Student: The target is a DUF4286 family protein from Bacteroidales: MIILNTSFHVHVSLDEHFKTWVRNVYIPEALASGKLASPRFAALLIEVQEDCVSYAVSFEAATAEDAVEWHDNIGARLRAILHQRFGEGVVFFTTYMENLSLK

The starting design is a 67-residue minibinder: GMTMRDLADEIARRLGVRAKPSPEGNGPIFFARIDLGDVEAFQFLLVESFRMFVRFLDAERERRRAQ

Here is the predicted structure of the unmutated complex.
């Protein structure tokens, strides 16, 4: 089981618009592929930088291939939309995790 | 100056994970093997990656202002 996590760092002025976009566009589009499941959308309770909020948005995939394929295709389009709408006010990085605890 | 590749390499070294820069140039990509039952390791991975990334972006912003 693979976790595809994206860590977002969001300026407070964009926070509500970003959360709306994640809920209404990002997560539904990610789930629509059928390759990602079990969405999680969480805010970090630790302040990393003044005037910013940090989020983790994650999904489960059966294989690394499914996660990478989504990331490189649908994910790339969604990240381009993100950049168009939010510019440098939202930055991010991606982490693929293989879960070792049950296998 | 640290590049995005240098950042990815530094995070990878400190966290014991593999990393590469994104081809889109927007942020590093990390590859980790993790026991999700080990809450401390999971928290360390997410939080420390985030802190290092933000510090890098702040340094880049400072460099651009100095230009």
């Amino acid at each position: 089981m693979i976790i595809l996590n994206t860590s977002f760092h969001v300026h407070v002025s964009l926070d509500e618009h970003f959360k709306t976009w994640v809920r209404n566009v990002y997560i539904p589009e990610a789930l629509a592929s059928g390759k990602l499941a079990s969405p999680r959308f969480a805010a970090l309770l630790i302040e990393v930088q003044e005037d910013c909020v940090s989020y983790a948005v994650s999904f489960e995939a059966a294989t690394a291939e499914d996660a990478v394929e989504w990331h490189d295709n649908i994910g790339a389009r969604l990240r381009a939309i993100l950049h168009q709408r939010f510019g440098e006010g939202v930055v991010f990085f991606t982490t693929y995790m293989e879960n070792l605890s049950l296998k | 100056g640290m590049t995005m590749r240098d950042l990815a390499d530094e995070i990878a070294r400190r966290l014991g994970v593999r990393a590469k820069p994104s081809p889109e140039g927007n942020g590093p990509i990390f590859f980790a093997r993790i026991d999700l039952g080990d809450v401390e390791a999971f928290q360390f991975l997410l939080v420390e990656s985030f802190r290092m990334f933000v510090r890098f972006l702040d340094a880049e912003r400072e460099r651009r202002r100095a230009q």

How does it sit?

Tutor: Its second strand pairs with the target's backbone from Thr94 to Leu100, while its second helix lies across the target's sheet, around Phe93 and Met97. All structures and outcomes here are computed predictions, not measurements.

Student: The binder's helical Phe50 touches target Ser7, Phe8, His9, Leu44, Ser54 and Phe93. True or false: methionine in its place weakens predicted binding.

Tutor: False; predicted binding is far tighter, and this candidate becomes the current lead. Methionine keeps those contacts and adds target Ile46, while binder Leu36 gains contact with target Met1 and a backbone hydrogen bond to Asn99. A flexible chain may fit this patch better than a rigid ring.

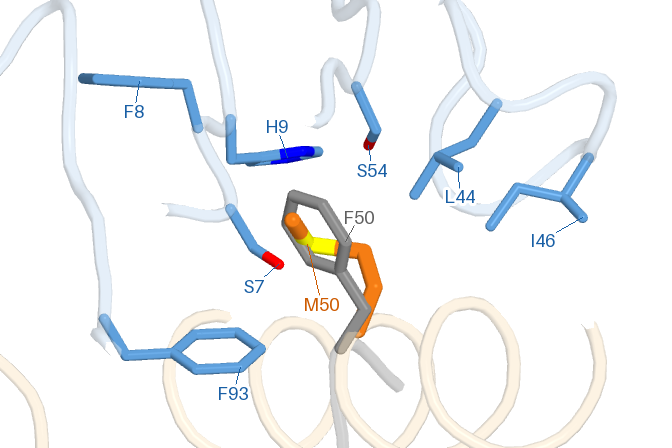
Methionine (orange) in place of Phe50 (gray), with target Ser7, Phe8, His9, Leu44, Ile46, Ser54 and Phe93 in blue. The close-ups each come from a single predicted structure, whose polar contacts are dashed; the discussion ignores those that don't recur across predictions.

Student: On the binder's strand, Arg33 forms a salt bridge with target Glu98 and touches Leu100. Does histidine there make a stronger partner?

Tutor: No, a weaker one is predicted. Histidine touches both residues, but a hydrogen bond replaces the salt bridge. Being mostly neutral, it probably complements the glutamate less well.

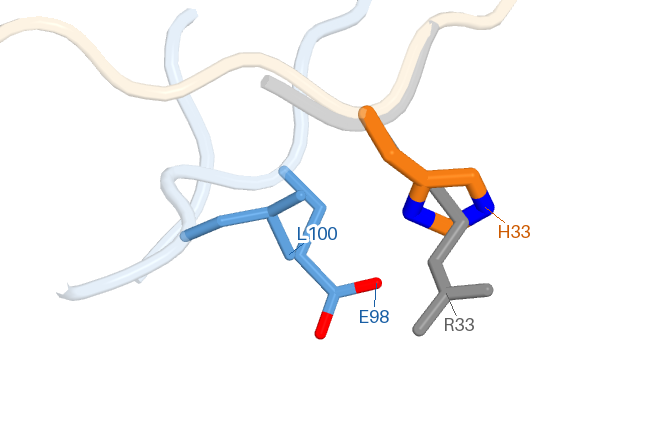
Histidine in place of Arg33, beside target Glu98 and Leu100.

Student: The binder's loop residue Leu36 meets target Met1, Ile3 and Asn99. Is histidine tolerated there without loss of affinity?

Tutor: No, predicted affinity falls sharply. Histidine trades those contacts, including the backbone hydrogen bond, for target Leu102. The polar ring seems ill suited to leucine's largely hydrophobic niche.

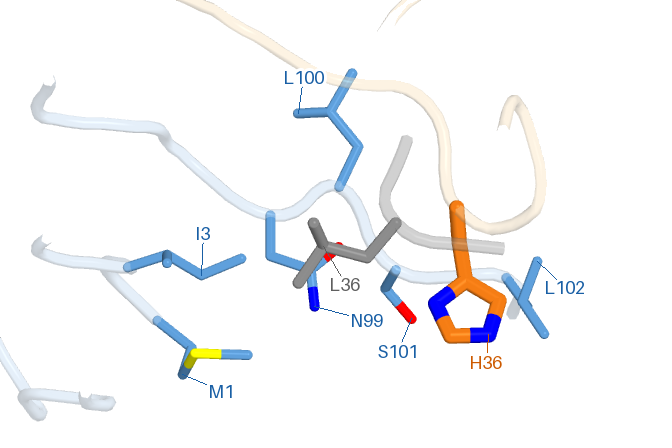
Histidine in place of Leu36, with target Met1, Ile3, Asn99 and Leu102.

Student: Asn26, in a binder loop, rests against target Phe92. True or false: leucine there loosens binding relative to the current lead.

Tutor: True, modelled binding is weaker. Leucine still meets Phe92, while binder Met50 exchanges target Leu44 and Ile46 for Val48. Asparagine may better support the loop's shape, though the contacts leave the cause open.

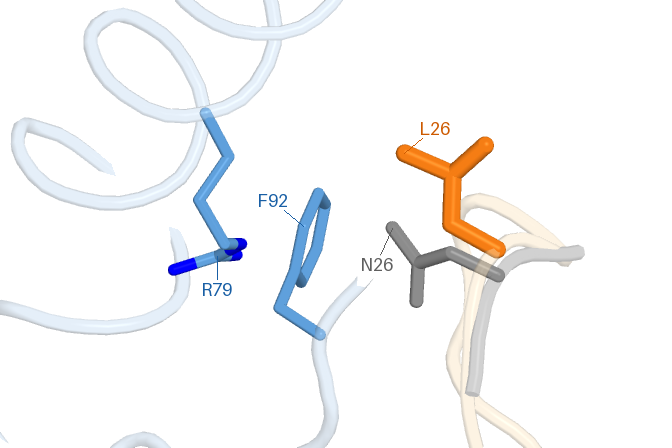
Leucine in place of Asn26, near target Arg79 and Phe92.

Student: The binder's helical Leu46 only grazes target Asn5, Ser7, Leu44 and Ala56. Could glycine there give a stronger partner?

Tutor: No, a far weaker one is expected, and the candidate cannot be placed reliably on the target. Glycine removes the side chain and tends to destabilize helices, so leucine may matter for the binder's own structure.

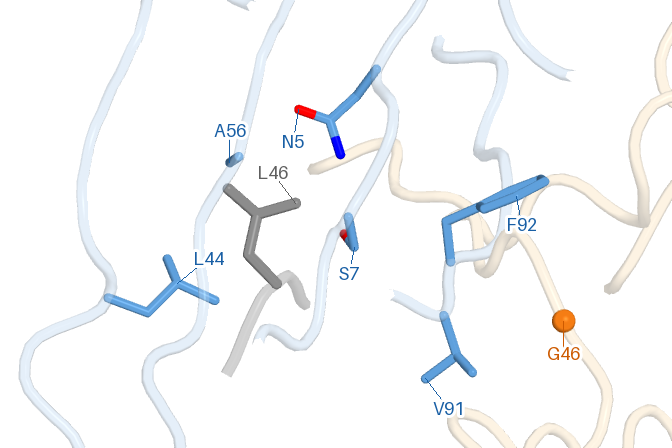
Glycine in place of Leu46, overlaid on the earlier design's pose, near target Asn5, Ser7, Leu44 and Ala56.

Student: Pro28, on the binder's strand, touches target Phe93 and shares a backbone hydrogen bond with Thr94. Is methionine tolerated in its place?

Tutor: No, much of the predicted affinity is lost. No dependable binding arrangement emerges, so there are no new contacts to interpret. Proline's constrained backbone may prepare the strand for pairing.

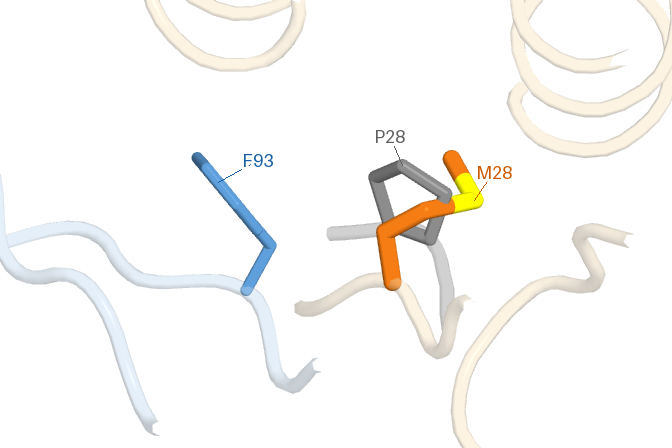
Methionine in place of Pro28, beside target Phe93.

Student: The binder's helical Phe42 leans on target Met97. True or false: leucine there makes binding less tight.

Tutor: False; computed binding is tighter, and this change joins Met50 in the current lead. Leucine keeps the Met97 contact, perhaps fitting more easily than the ring. Binder Met50 also shifts from target Leu44 and Ile46 to Val48, but the weaker Leu26 candidate shares that shift, so it cannot explain the gain by itself.

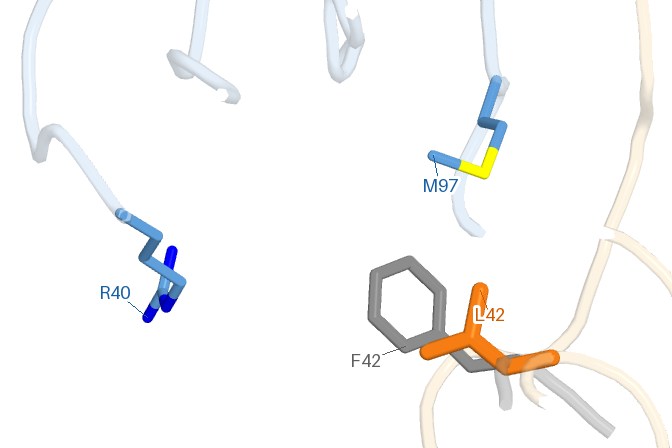
Leucine in place of Phe42, with target Arg40 and Met97.

Student: Ser49, on the same helix, contacts target Phe93. Could you check whether alanine there makes a stronger partner?

Tutor: It makes a far weaker one in the prediction. Alanine still touches Phe93, but binder Leu42 leaves target Met97, and hydrogen bonds to target Asn99 and Ser101 disappear. Polar contacts form with target Glu47 and Glu88, suggesting that the binder settles differently, at a net cost.

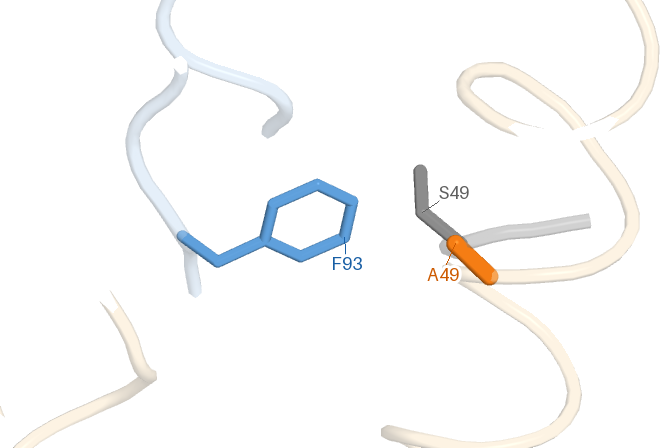
Alanine in place of Ser49, beside target Phe93.

Student: In the current lead, helical Leu45 just brushes target Met97. Does affinity survive isoleucine in its place?

Tutor: No, modelled affinity drops steeply. Isoleucine only skims target Phe93, Thr95 and Met97, while binder Leu42 loses target Met97 and binder Met50 loses target Ser54. Branching next to the backbone may disturb how the helix sits.

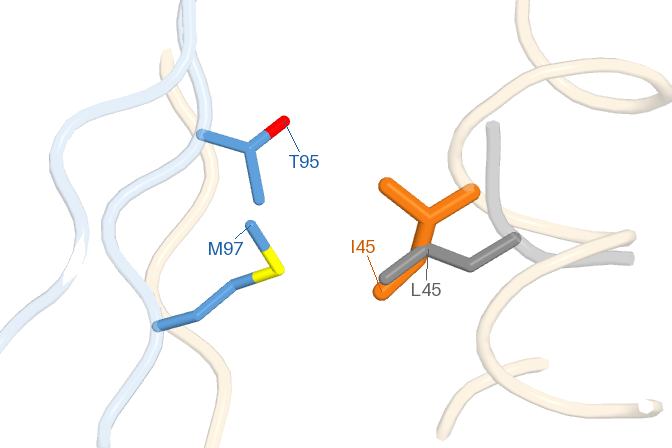
Isoleucine in place of Leu45, near target Thr95 and Met97.

Student: True or false: tryptophan in place of Leu45, at that same light contact with target Met97, weakens binding.

Tutor: True, predicted binding is much weaker. Tryptophan lies against target Thr95, and the hydrogen bonds to target Asn99 and Ser101 are lost. Its double ring may be too bulky here.

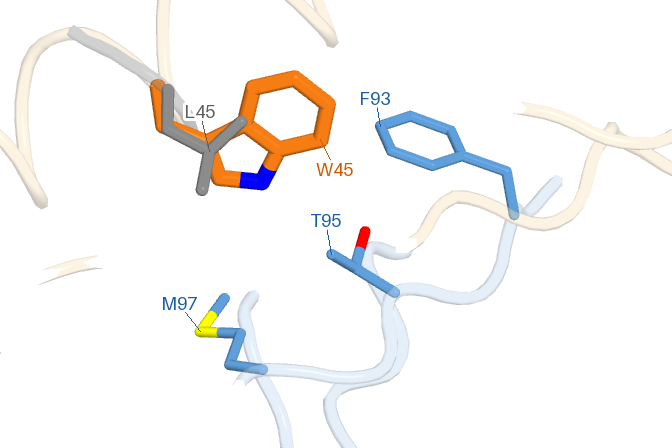
Tryptophan in place of Leu45, with target Phe93, Thr95 and Met97.

Student: The binder's helical Val54 nestles against target His9, Val48 and Gln49. Does lysine there give a stronger partner?

Tutor: No, a much weaker one is predicted, with no trustworthy placement on the target. A long, charged side chain probably fits poorly where compact, hydrophobic valine sits.

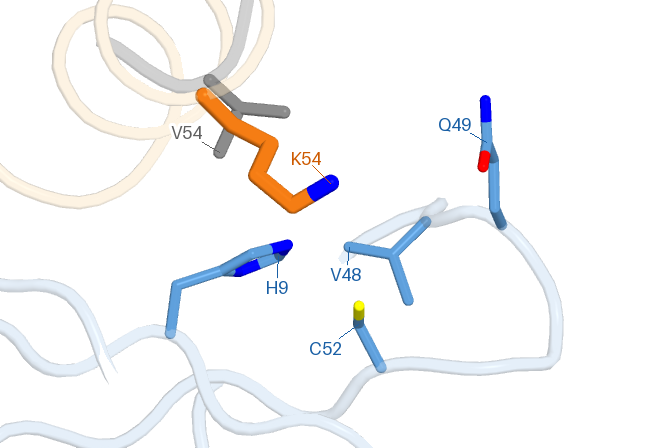
Lysine in place of Val54, near target His9, Val48, Gln49 and Cys52.

Student: Ile34, on the binder's strand, touches target Met97 and pairs with the backbone of Glu98 and Leu100. Is methionine tolerated there?

Tutor: No, computed affinity falls. Those contacts persist, while binder Pro28 loses target Phe93 and binder Gly27 gains a backbone hydrogen bond with target Phe92. Isoleucine's stronger preference for strands may account for the difference.

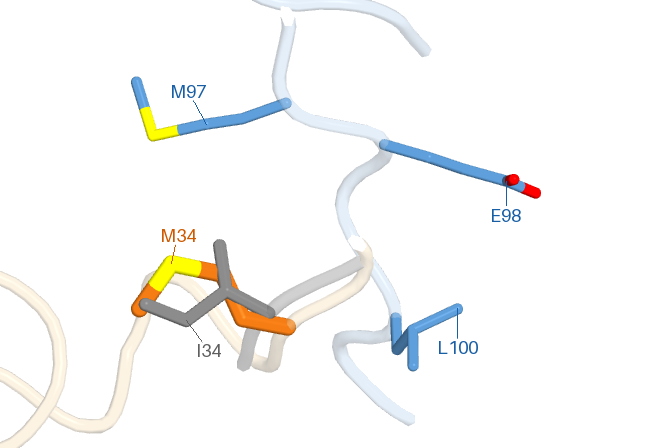
Methionine in place of Ile34, with target Met97, Glu98 and Leu100.

Student: Back to binder Pro28, which meets target Phe93 and Thr94. True or false: tyrosine there loosens binding.

Tutor: True, and the predicted loss is large. As with methionine, the binder's position is uncertain. Two different larger residues faring so poorly suggests that proline's compact shape or rigidity matters.

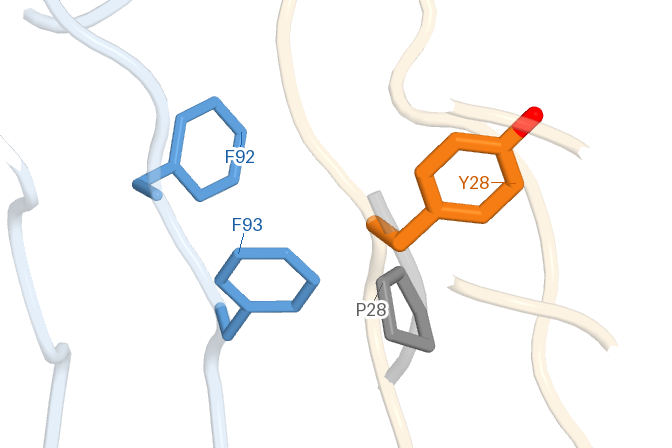
Tyrosine in place of Pro28, beside target Phe92 and Phe93.

Student: Phe30, on the binder's strand, contacts target Phe93 and Thr95 and pairs with the backbone of Thr94 and Tyr96. Would isoleucine there make a stronger partner?

Tutor: Yes, a far stronger one is predicted, and the current lead now includes Ile30. The same contacts remain, and binder Asn26 gains a hydrogen bond to the backbone of target Phe92, though the one to target Ser101 is lost. Isoleucine favors strands and may steady the pairing.

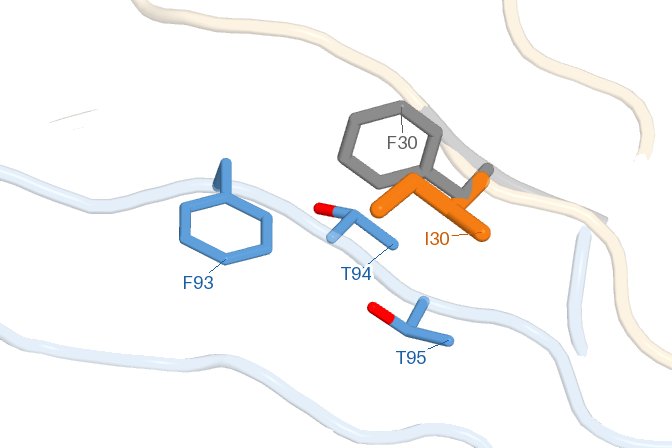
Isoleucine in place of Phe30, with target Phe93, Thr94 and Thr95.

Student: In this lead, Leu45 rests on target Met97. Is phenylalanine tolerated in its place?

Tutor: Yes, with predicted affinity about unchanged, so the current lead keeps leucine. Phenylalanine meets target Thr95 instead; binder Leu46 gains target Ala56, while binder Leu42 loses Met97. These shifts may cancel out. The lead differs from the one used for isoleucine and tryptophan here, so the comparison with them is imperfect.

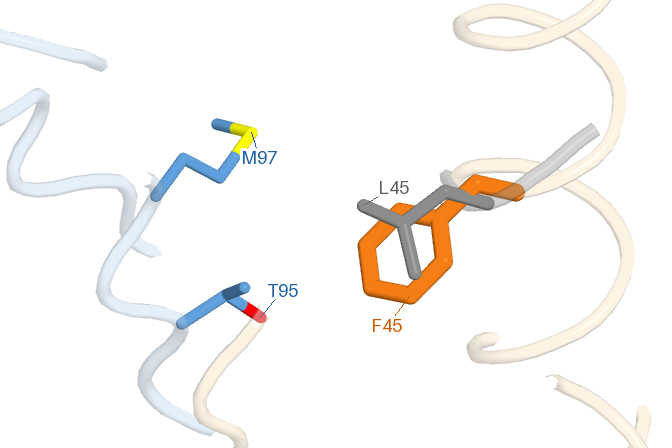
Phenylalanine in place of Leu45, near target Thr95 and Met97.

Student: The binder's helical Phe53 covers target Val91, Phe92 and Phe93. True or false: proline there makes binding less tight.

Tutor: True, modelled binding is far weaker. Proline keeps only the Phe93 contact. The binder's strand shifts too: despite a few new contacts, Pro28 and Ile30 lose target Phe93, and Pro28 loses its bond to target Thr94. Proline probably distorts the helix as well as removing a broad hydrophobic surface.

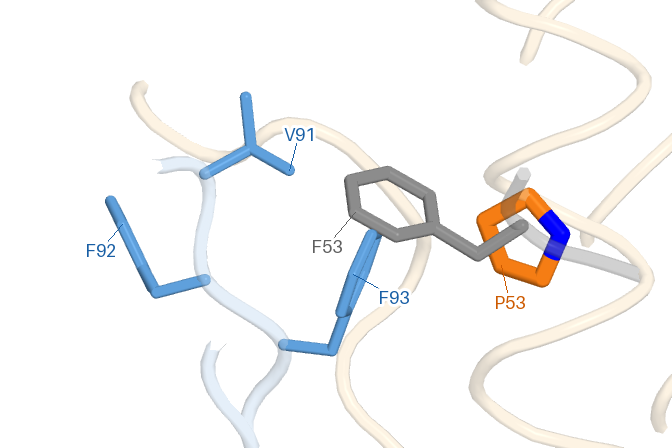
Proline in place of Phe53, beside target Val91, Phe92 and Phe93.

Student: Which candidate comes out best overall?

Tutor: The one with methionine in place of Phe50, leucine in place of Phe42 and isoleucine in place of Phe30. Its interface is confidently modelled, and it is predicted to bind far better than the start: GMTMRDLADEIARRLGVRAKPSPEGNGPIIFARIDLGDVEALQFLLVESMRMFVRFLDAERERRRAQ

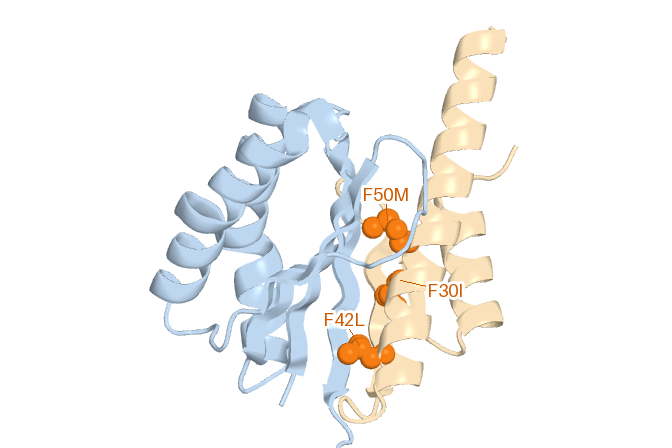
The final complex, with the target pale blue, the binder pale orange and the changed side chains Ile30, Leu42 and Met50 as orange spheres.

Student: So what does this target want from a binder?

Tutor: The predictions favor a strand paired along target Thr94 to Leu100, with proline at binder position 28, isoleucine at 30 and 34, and arginine at 33 facing target Glu98. In the flanking loops, they prefer Asn26 and Leu36.

On the binder's helix, they favor leucine at 42 against target Met97, flexible methionine at 50 on the target's sheet, Ser49 and Phe53 against target Phe93, and compact valine at 54. Leucine suits 46, and either leucine or phenylalanine suits 45.

They disfavor glycine at 46, proline at 53, lysine at 54, alanine at 49, isoleucine or tryptophan at 45, histidine at 33 or 36, and large replacements for Pro28. Fit appears to count for more than bulk, and even a residue that hardly meets the target can matter.